A binder to this site on the DUF3303 domain-containing protein from the Terrabacteria group faces a mixed chemical problem. It must cover hydrophobic side chains, accommodate the charged residues beside them, and offer hydrogen-bonding partners to any backbone it buries.

Target sequence: MVKATILVPVKDNDGRPFEWEAWQELQQRLLQFGGYTDGGLVAGAWESEGRVYQDENRQFIIALSSWRDVPRFLDLAEWVRVRFRQEAVYIEIAGIPEILAG

Starting nanobody sequence: QVQLVESGGGLVQPGGSLRLSCAASGSLSSMFLVGWYRQAPGEQRESVASMFANGNTVYADSVKGRFTISRDNAKNTVALQMNSLKPEDTAVYYCHAVRIVNNFLRFYWGQGTQVTVSS

Computed backbone of the complex, before any changes:
């Protein structure tokens, strides 16, 4: 089992909440992994390539059956990036020592 | 910014073979994942083959045993050898790469190359 986490901002770049349809679509996609944990709201600031991301995010956690499901998870992350109009998306993938170990 | 350029597409008869190649402007050896996707008209883009930085591979069930992904770090290319082609393999094939920097994903896509399998 591989724990995967994705953070999704609750507001767009203009400070407006995303449509409830976007959240419904996300939940349907998360269910395709066999279920998910809604980790709730988290707040913080992140920097990537000279940009600071400061907002509340909604945390979602899924359990991937194996590292072989990582490409499907990355597909979800790209879909989130596009659907939620972000330049980048924050993820964590735990428990992949053999995949990342050289 | 990384640019990906595919080549090697074309028209082929069922049962034939094609080799797609993808040239990158940035180092592919630093990518978390490189791979190939395809999209047929009216369908969603689907993963065909992926290779992680450590060389482990994942294939779609529909192409296992027929397609092989490979990477040449010296030439900075990734290739897809496609054998025993079927009409169902007809699609635009996209080279794809993913980089992770401080847990933020960066996605790179090529413009695509057409593969047509037809009698």
């Amino acid at each position: 089992m591989v724990k995967a986490t994705i953070l999704v901002p609750v507001k767009d770049n203009d400070g407006r909440p995303f449509e409830w349809e976007a959240w419904q679509e996300l939940q349907q996609r998360l269910l395709q992994f066999g279920g998910y944990t809604d980790g709730g709201l988290v707040a913080g600031a992140w920097e990537s390539e000279g940009r600071v991301y400061q907002d509340e995010n909604r945390q979602f956690i899924i359990a991937l059956s194996s590292w072989r499901d990582v490409p499907r998870f990355l597909d979800l992350a790209e879909w989130v990036r596009v659907r939620f109009r972000q330049e980048a998306v924050y993820i964590e993938i735990a428990g992949i020592p053999e995949i990342l170990a050289g | 910014q990384v640019q990906l350029v595919e080549s090697g597409g074309g028209l082929v008869q069922p049962g034939g073979s094609l080799r797609l190649s993808c040239a990158a402007s940035g180092s592919l050896s630093s990518m978390f994942l490189v791979g190939w996707y395809r999209q047929a008209p009216g369908e969603q883009r689907e993963s065909v083959a992926s290779m992680f930085a450590n060389g482990n591979t994942v294939y779609a069930d529909s192409v296992k045993g027929r397609f092989t992904i490979s990477r040449d770090n010296a030439k900075n290319t990734v290739a897809l050898q496609m054998n025993s082609l079927k009409p169902e393999d007809t699609a635009v094939y996209y080279c794809h790469a993913v980089r992770i920097v401080n847990n933020f994903l960066r996605f790179y896509w090529g413009q695509g190359t057409q593969v047509t399998v037809s009698s």

All structures and binding outcomes here are computational predictions, and none has been measured experimentally. Numbering is sequential along each chain, not by an antibody scheme, and residues belong to the nanobody unless assigned to the target. Each trial modifies the running best, initially the starting nanobody, and is compared with it.

## Trial 1

What happens on changing valine 58 to isoleucine in CDR2?

Result: The variant scores below the running best. Both side chains rest against target Trp67, Arg68 and Pro71. Elsewhere, Phe107 gains target Leu74, but hydrogen bonds from Asn54 to target Glu98 and from Trp109 to target Glu78 disappear, which may explain the decline.

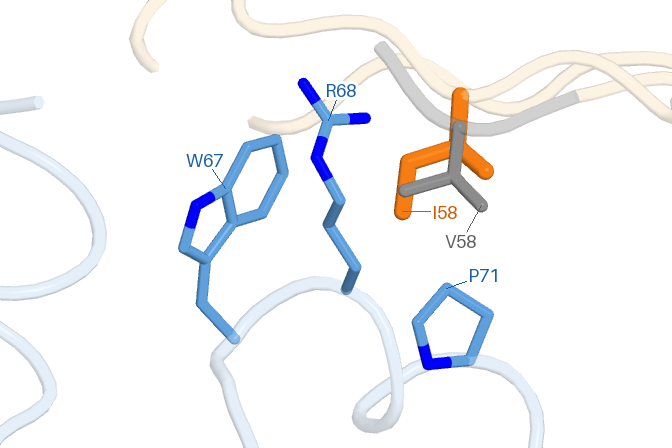
Valine 58 to isoleucine beside target Trp67, Arg68 and Pro71, with the old side chain gray, the new one orange and target residues blue. Each close-up shows one of several predicted models, with close polar atoms joined by dashes; the text follows the consensus of the predictions, so the two can differ.

## Trial 2

How does phenylalanine 32 to tryptophan in CDR1 fare alongside phenylalanine 107 to leucine in CDR3?

Result: The pair is predicted to bind far more weakly. Phe32 originally covers target Val70, Leu74 and Leu100, while Phe107 meets target Ala77, Glu78, Arg81 and Val89. The variant cannot be placed reliably, so crowding at 32 and lost coverage at 107 are only possibilities.

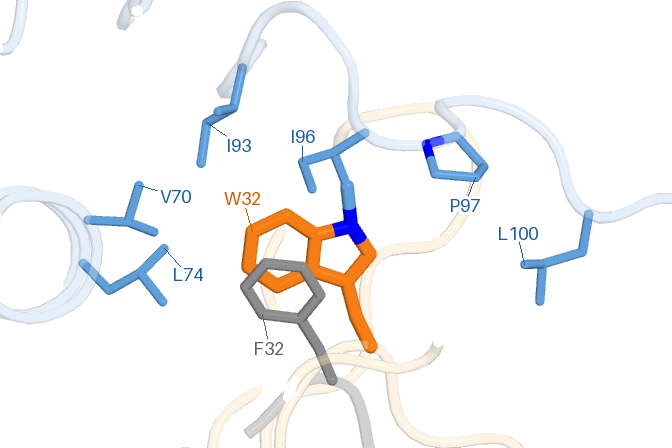
Phenylalanine 32 to tryptophan near target Val70, Leu74 and Leu100.

## Trial 3

What follows from changing phenylalanine 52 to threonine in CDR2?

Result: The calculation strongly disfavors it. Phe52 lies against target Trp67, Val70, Pro71 and Ile99, and with threonine no dependable complex emerges. A small polar side chain probably covers this hydrophobic patch poorly.

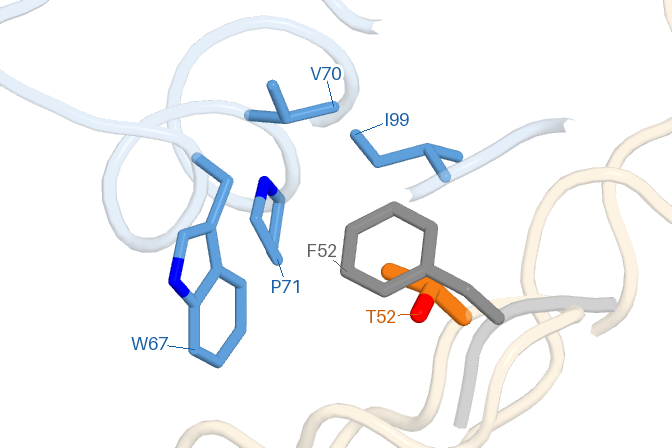
Phenylalanine 52 to threonine near target Trp67, Val70, Pro71 and Ile99.

## Trial 4

How does CDR3 respond to valine 98 to isoleucine plus phenylalanine 104 to valine?

Result: This design scores far below the running best. Position 98 still touches target Leu74. Position 104 keeps target Trp46 and Ser48 but gives up target Tyr53, Ala88 and Tyr90. Losing the ring is a plausible cause, though neither substitution is isolated.

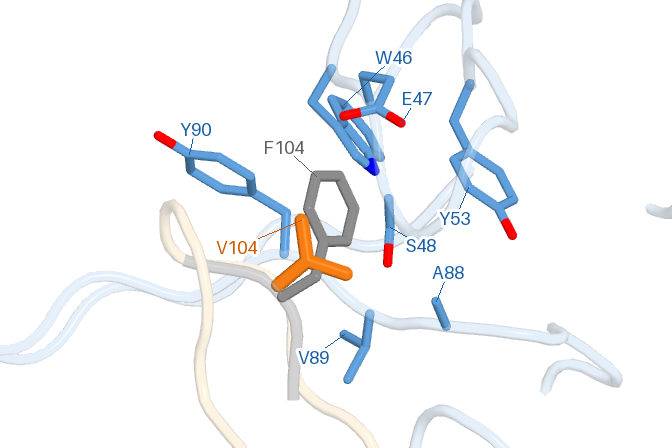
Phenylalanine 104 to valine near target Trp46, Tyr53, Ala88 and Tyr90.

## Trial 5

What does alanine 53 to glutamine do in CDR2?

Result: It is predicted to boost binding, and Gln53 is carried forward. Alanine has no consistent partner, whereas the longer glutamine just reaches target Leu100. Phe32 also gains target Ile96, while Asn54 loses its hydrogen bond to target Glu98 and Phe104 leaves target Ser48. These mixed shifts do not clearly explain the gain.

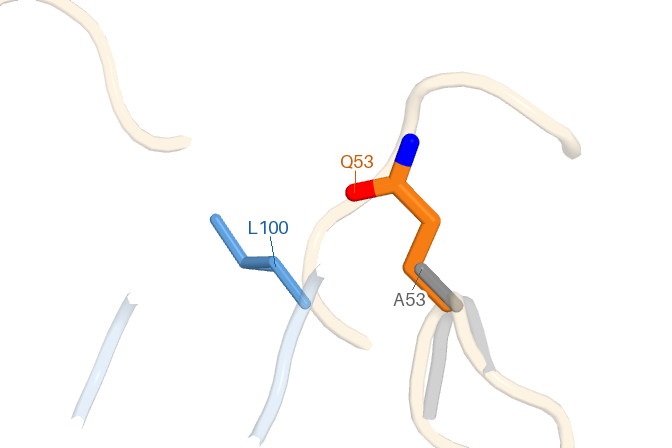
Alanine 53 to glutamine beside target Leu100.

## Trial 6

Next door, what is the effect of asparagine 54 to glycine?

Result: The variant is predicted to bind more weakly. In the running best, Asn54 hydrogen-bonds to the backbone of target Ile99 and leans on target Leu100. Glycine instead makes a backbone hydrogen bond with target Leu100, which may not repay the lost contacts in this loop.

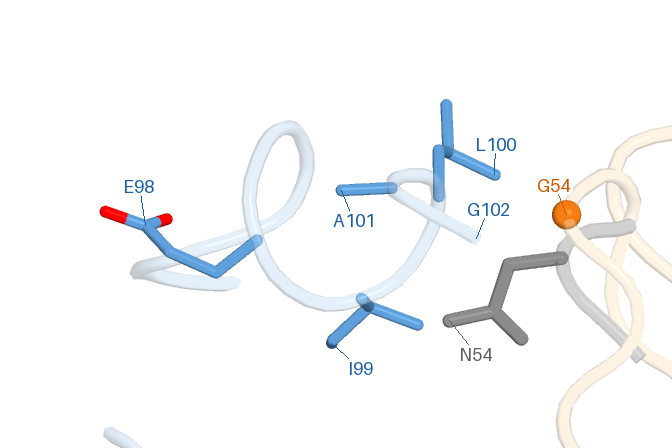
Asparagine 54 to glycine near target Ile99 and Leu100.

## Trial 7

And asparagine 54 to tyrosine?

Result: Tyrosine scores below asparagine. It retains contact with target Leu100 but loses the hydrogen bond to target Ile99, suggesting that added bulk does not replace that polar link.

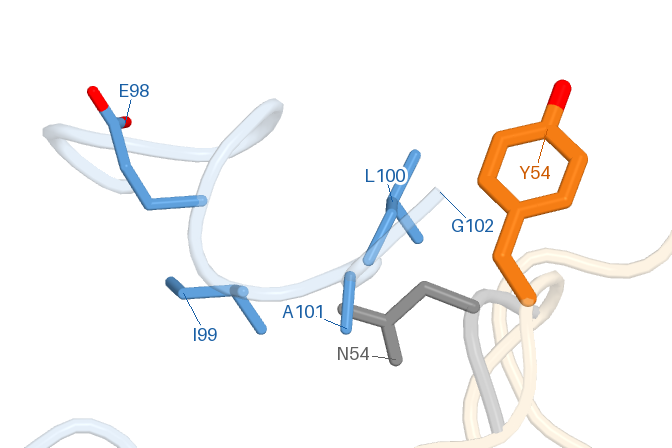
Asparagine 54 to tyrosine near target Ile99 and Leu100.

## Trial 8

What if asparagine 56 to glycine and threonine 57 to glycine in CDR2 accompany leucine 105 to phenylalanine in CDR3?

Result: Together they are predicted to diminish binding greatly. Both CDR2 positions lose touch with target Trp67. Phe105 reaches target Ala77, Glu78 and Arg81 but lacks leucine's contact with target Leu74 and its backbone hydrogen bond with target Val89. The ring may displace the loop, though the glycines could also contribute.

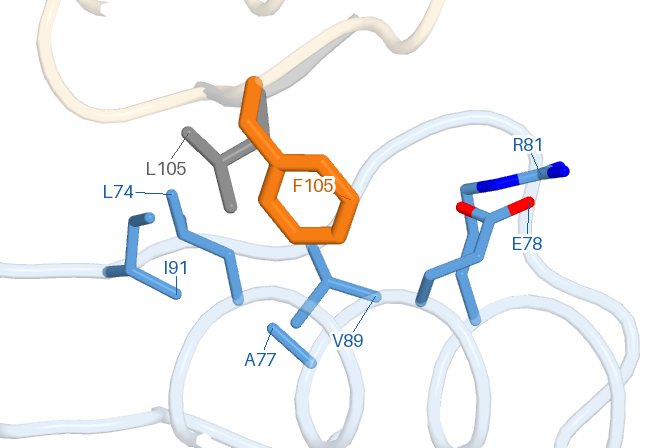
Leucine 105 to phenylalanine near target Leu74, Glu78, Val89 and Ile91.

## Trial 9

How do asparagine 54 to phenylalanine and asparagine 56 to tyrosine perform together?

Result: The pair is strongly disfavored by the calculation. Both rings settle against target Trp67, and position 54 loses its hydrogen bond to target Ile99. Leu33 also parts from target Pro71 and Leu74, suggesting that the bulk disturbs neighboring packing.

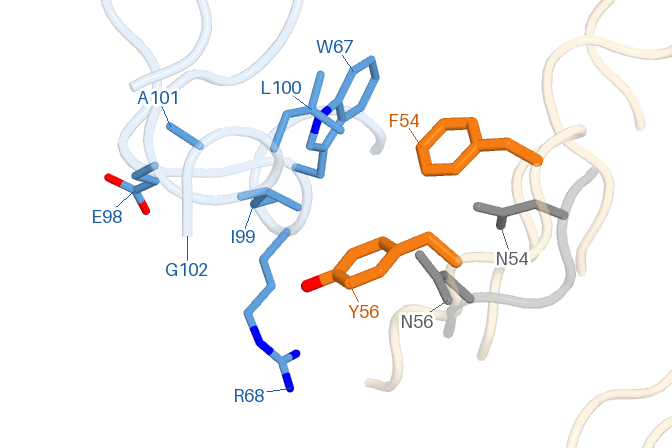
Asparagine 54 to phenylalanine and asparagine 56 to tyrosine near target Trp67 and Ile99.

## Trial 10

What comes of combining phenylalanine 52 to leucine with asparagine 102 to serine and asparagine 103 to lysine in CDR3?

Result: The combination scores far below the running best. Beforehand, Phe52 covers the patch around target Trp67, Asn102 grazes target Tyr90, and Asn103 hydrogen-bonds to the backbone of target Ile91. Lysine may disrupt that bonding, but without a trustworthy model of the variant the cause is unresolved.

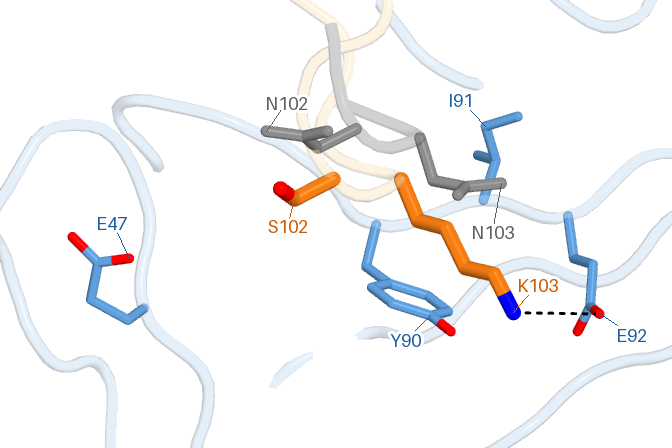
Asparagine 103 to lysine and asparagine 102 to serine near target Tyr90 and Ile91.

## Trial 11

Across all three loops, what do leucine 33 to serine, phenylalanine 52 to isoleucine and phenylalanine 107 to histidine do?

Result: The design is predicted to bind far more weakly. Its position on the target is uncertain. Leu33 normally covers target Pro71 and Leu74, and both phenylalanines lie against helical surface, so smaller or more polar replacements probably sacrifice hydrophobic packing.

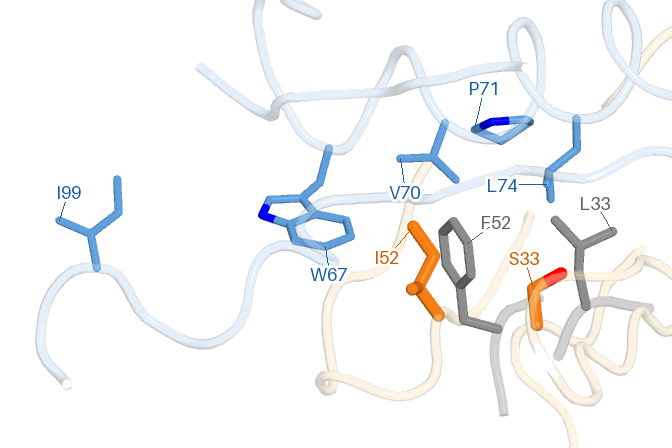
Phenylalanine 52 to isoleucine and leucine 33 to serine near target Trp67, Pro71 and Leu74.

## Trial 12

How does glutamine 53 to serine compare?

Result: Serine is disfavored by the calculation. Both residues merely brush target Leu100, so the contacts do not explain the difference.

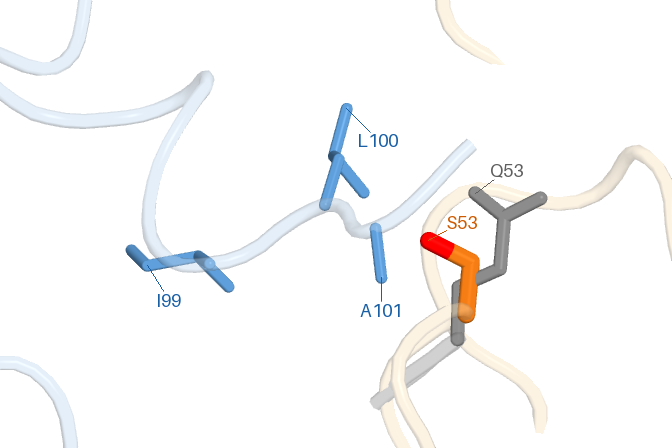
Glutamine 53 to serine beside target Leu100.

## Trial 13

What happens with asparagine 54 to aspartate, plus isoleucine 100 to lysine and asparagine 103 to glycine in CDR3?

Result: The set is predicted to diminish binding sharply. Asp54 loses hold of target Ile99 and Leu100. Lys100 rests on target Ile91, which isoleucine only grazes. Gly103 keeps the backbone pairing with target Ile91 but loses the side-chain hydrogen bond and the contact with target Tyr90. The missing amide donors may matter, though no substitution is isolated.

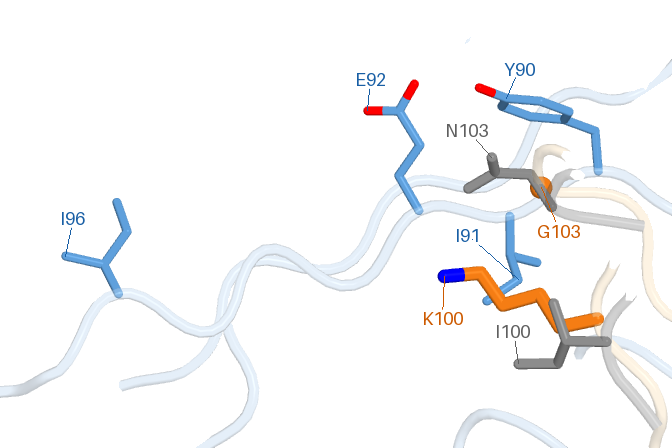
Asparagine 103 to glycine and isoleucine 100 to lysine near target Tyr90, Ile91 and Ile96.

## Trial 14

How does CDR2 fare with phenylalanine 52 to leucine, asparagine 54 to glycine and asparagine 56 to glycine?

Result: The design is predicted to bind more tightly, and all three substitutions are carried forward. Leu52 keeps target Trp67 and Ile99 while releasing target Val70 and Pro71. Gly54 bonds backbone to backbone with target Ile99, and Gly56 only skims target Trp67. Elsewhere, Phe32, Ile100 and Trp109 gain packing against target Ile93, Ile91 and Glu78, respectively. A slimmer, more flexible loop may let the nanobody seat better. Since Gly54 alone is disfavored in trial 6, its effect appears to depend on its neighbors.

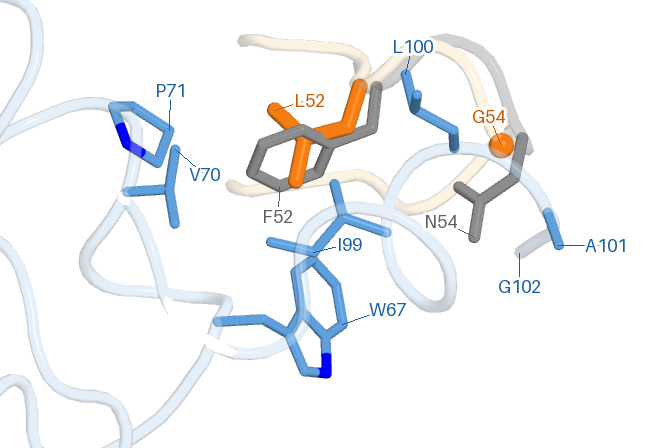
Phenylalanine 52 to leucine and asparagine 54 to glycine near target Trp67 and Ile99.

## Trial 15

What follows from leucine 33 to valine, valine 58 to methionine and phenylalanine 107 to methionine?

Result: The variant scores far below the running best. The original residues cover helical surface including target Pro71, Leu74 and Glu78, and their replacements yield no reliable complex. All remain hydrophobic, suggesting that shape matters too.

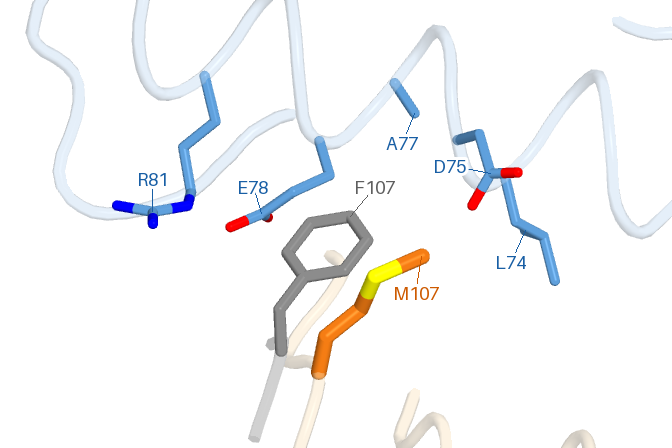
Phenylalanine 107 to methionine near target Ala77, Glu78 and Arg81.

## Trial 16

What does leucine 105 to phenylalanine do by itself?

Result: It is predicted to diminish binding greatly. Leu105 fits against target Leu74 and Ile91 while its backbone pairs with target Val89. Phenylalanine leaves the binding arrangement uncertain. Its rigid ring probably suits this space poorly, consistent with trial 8.

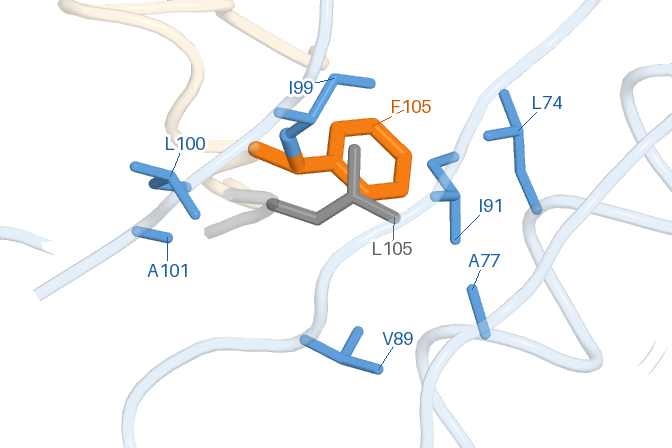
Leucine 105 to phenylalanine near target Leu74, Val89 and Ile91.

## Trial 17

What if phenylalanine 104 to tyrosine joins leucine 105 to phenylalanine?

Result: The calculation strongly disfavors the pair. The original residues lie along the target strand around Val89, but the new contacts cannot be assigned with confidence. Phe105 alone causes a large decline, so this reveals little about Tyr104.

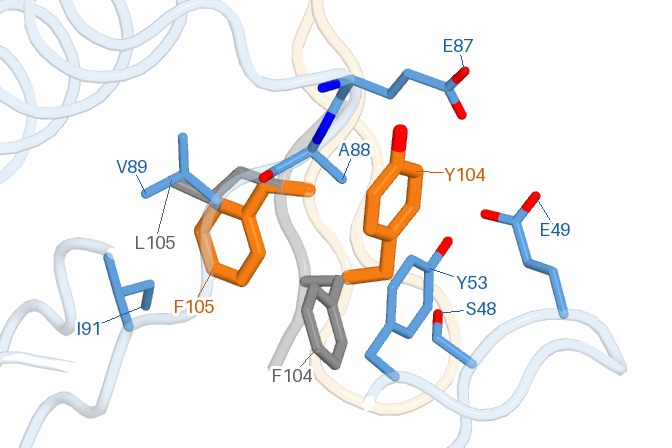
Leucine 105 to phenylalanine and phenylalanine 104 to tyrosine, overlaid on the earlier design's pose, near target Tyr53, Val89 and Ile91.

## Trial 18

How does glycine 54 to asparagine combine with phenylalanine 104 to tyrosine?

Result: This variant is predicted to bind far more weakly. Asn54 touches target Ile99 and Gly102 but lacks glycine's backbone hydrogen bond. Tyr104 keeps target Ala88 and Tyr90 and adds target Val89, while leaving target Trp46, Ser48 and Tyr53. Either set of losses could contribute.

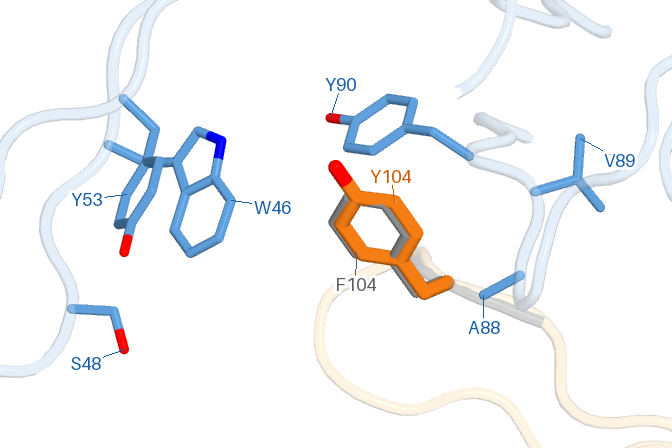
Phenylalanine 104 to tyrosine near target Trp46, Tyr53, Ala88 and Tyr90.

## Trial 19

What about phenylalanine 104 to tyrosine with arginine 106 to tyrosine in CDR3?

Result: The pair scores above the running best, and both substitutions are kept. Tyr104 again holds target Ala88 and Tyr90 while leaving target Trp46, Ser48 and Tyr53. Arg106 has a salt bridge with target Glu49 but lies near the positive target Arg51, whereas neutral Tyr106 rests on target Ala88. Relief of repulsion and new packing may outweigh the lost bridge. Tyr104 is acceptable here, which points toward Asn54 as the liability in trial 18 without proving it.

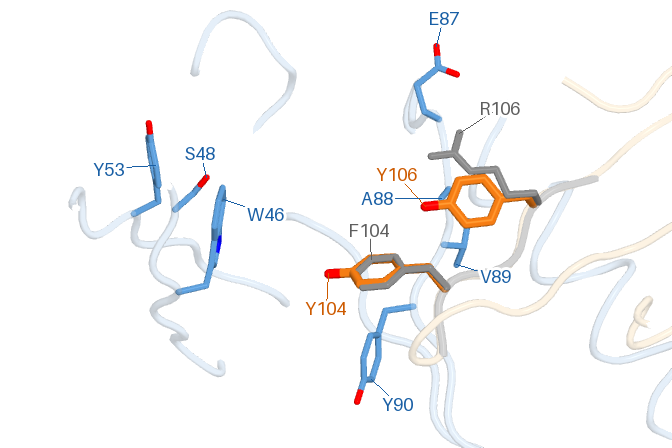
Phenylalanine 104 to tyrosine and arginine 106 to tyrosine near target Ala88 and Tyr90.

## What this target wants

The overall best design comes from trial 19 and scores far above the start, with a confidently modeled interface. Its new residues are Leu52, Gln53, Gly54, Gly56, Tyr104 and Tyr106.

Final sequence: QVQLVESGGGLVQPGGSLRLSCAASGSLSSMFLVGWYRQAPGEQRESVASMLQGGGTVYADSVKGRFTISRDNAKNTVALQMNSLKPEDTAVYYCHAVRIVNNYLYFYWGQGTQVTVSS

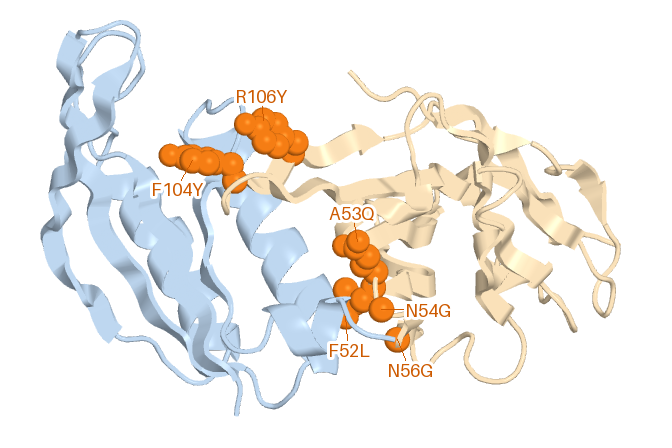
The final complex, with the target pale blue, the nanobody pale orange and side chains that differ from the start as orange spheres.

The predictions favor well-fitted hydrophobic side chains over the target's helical face, from Trp67 to Arg81. The nanobody's Phe32, Leu33, Leu52, Val58, Val98 and Phe107 supply them, while framework Tyr37 and Trp109 hydrogen-bond to target Asp75 and Glu78.

Along the target strand, the favored CDR3 pairs the backbones of Asn103 and Leu105 with target Ile91 and Val89, and carries tyrosines at 104 and 106, whose benefit is seen only jointly. In CDR2, the predictions favor glutamine at 53 and the combination of Leu52, Gly54 and Gly56, with a hydrogen bond to the backbone of target Ile99.

They argue against threonine at 52, aromatic rings at 54, isoleucine at 58 and phenylalanine at 105. Replacing Phe32, Leu33, Asn103 or Phe107, or removing the ring at 104, also looks risky, although that evidence comes only from combined substitutions.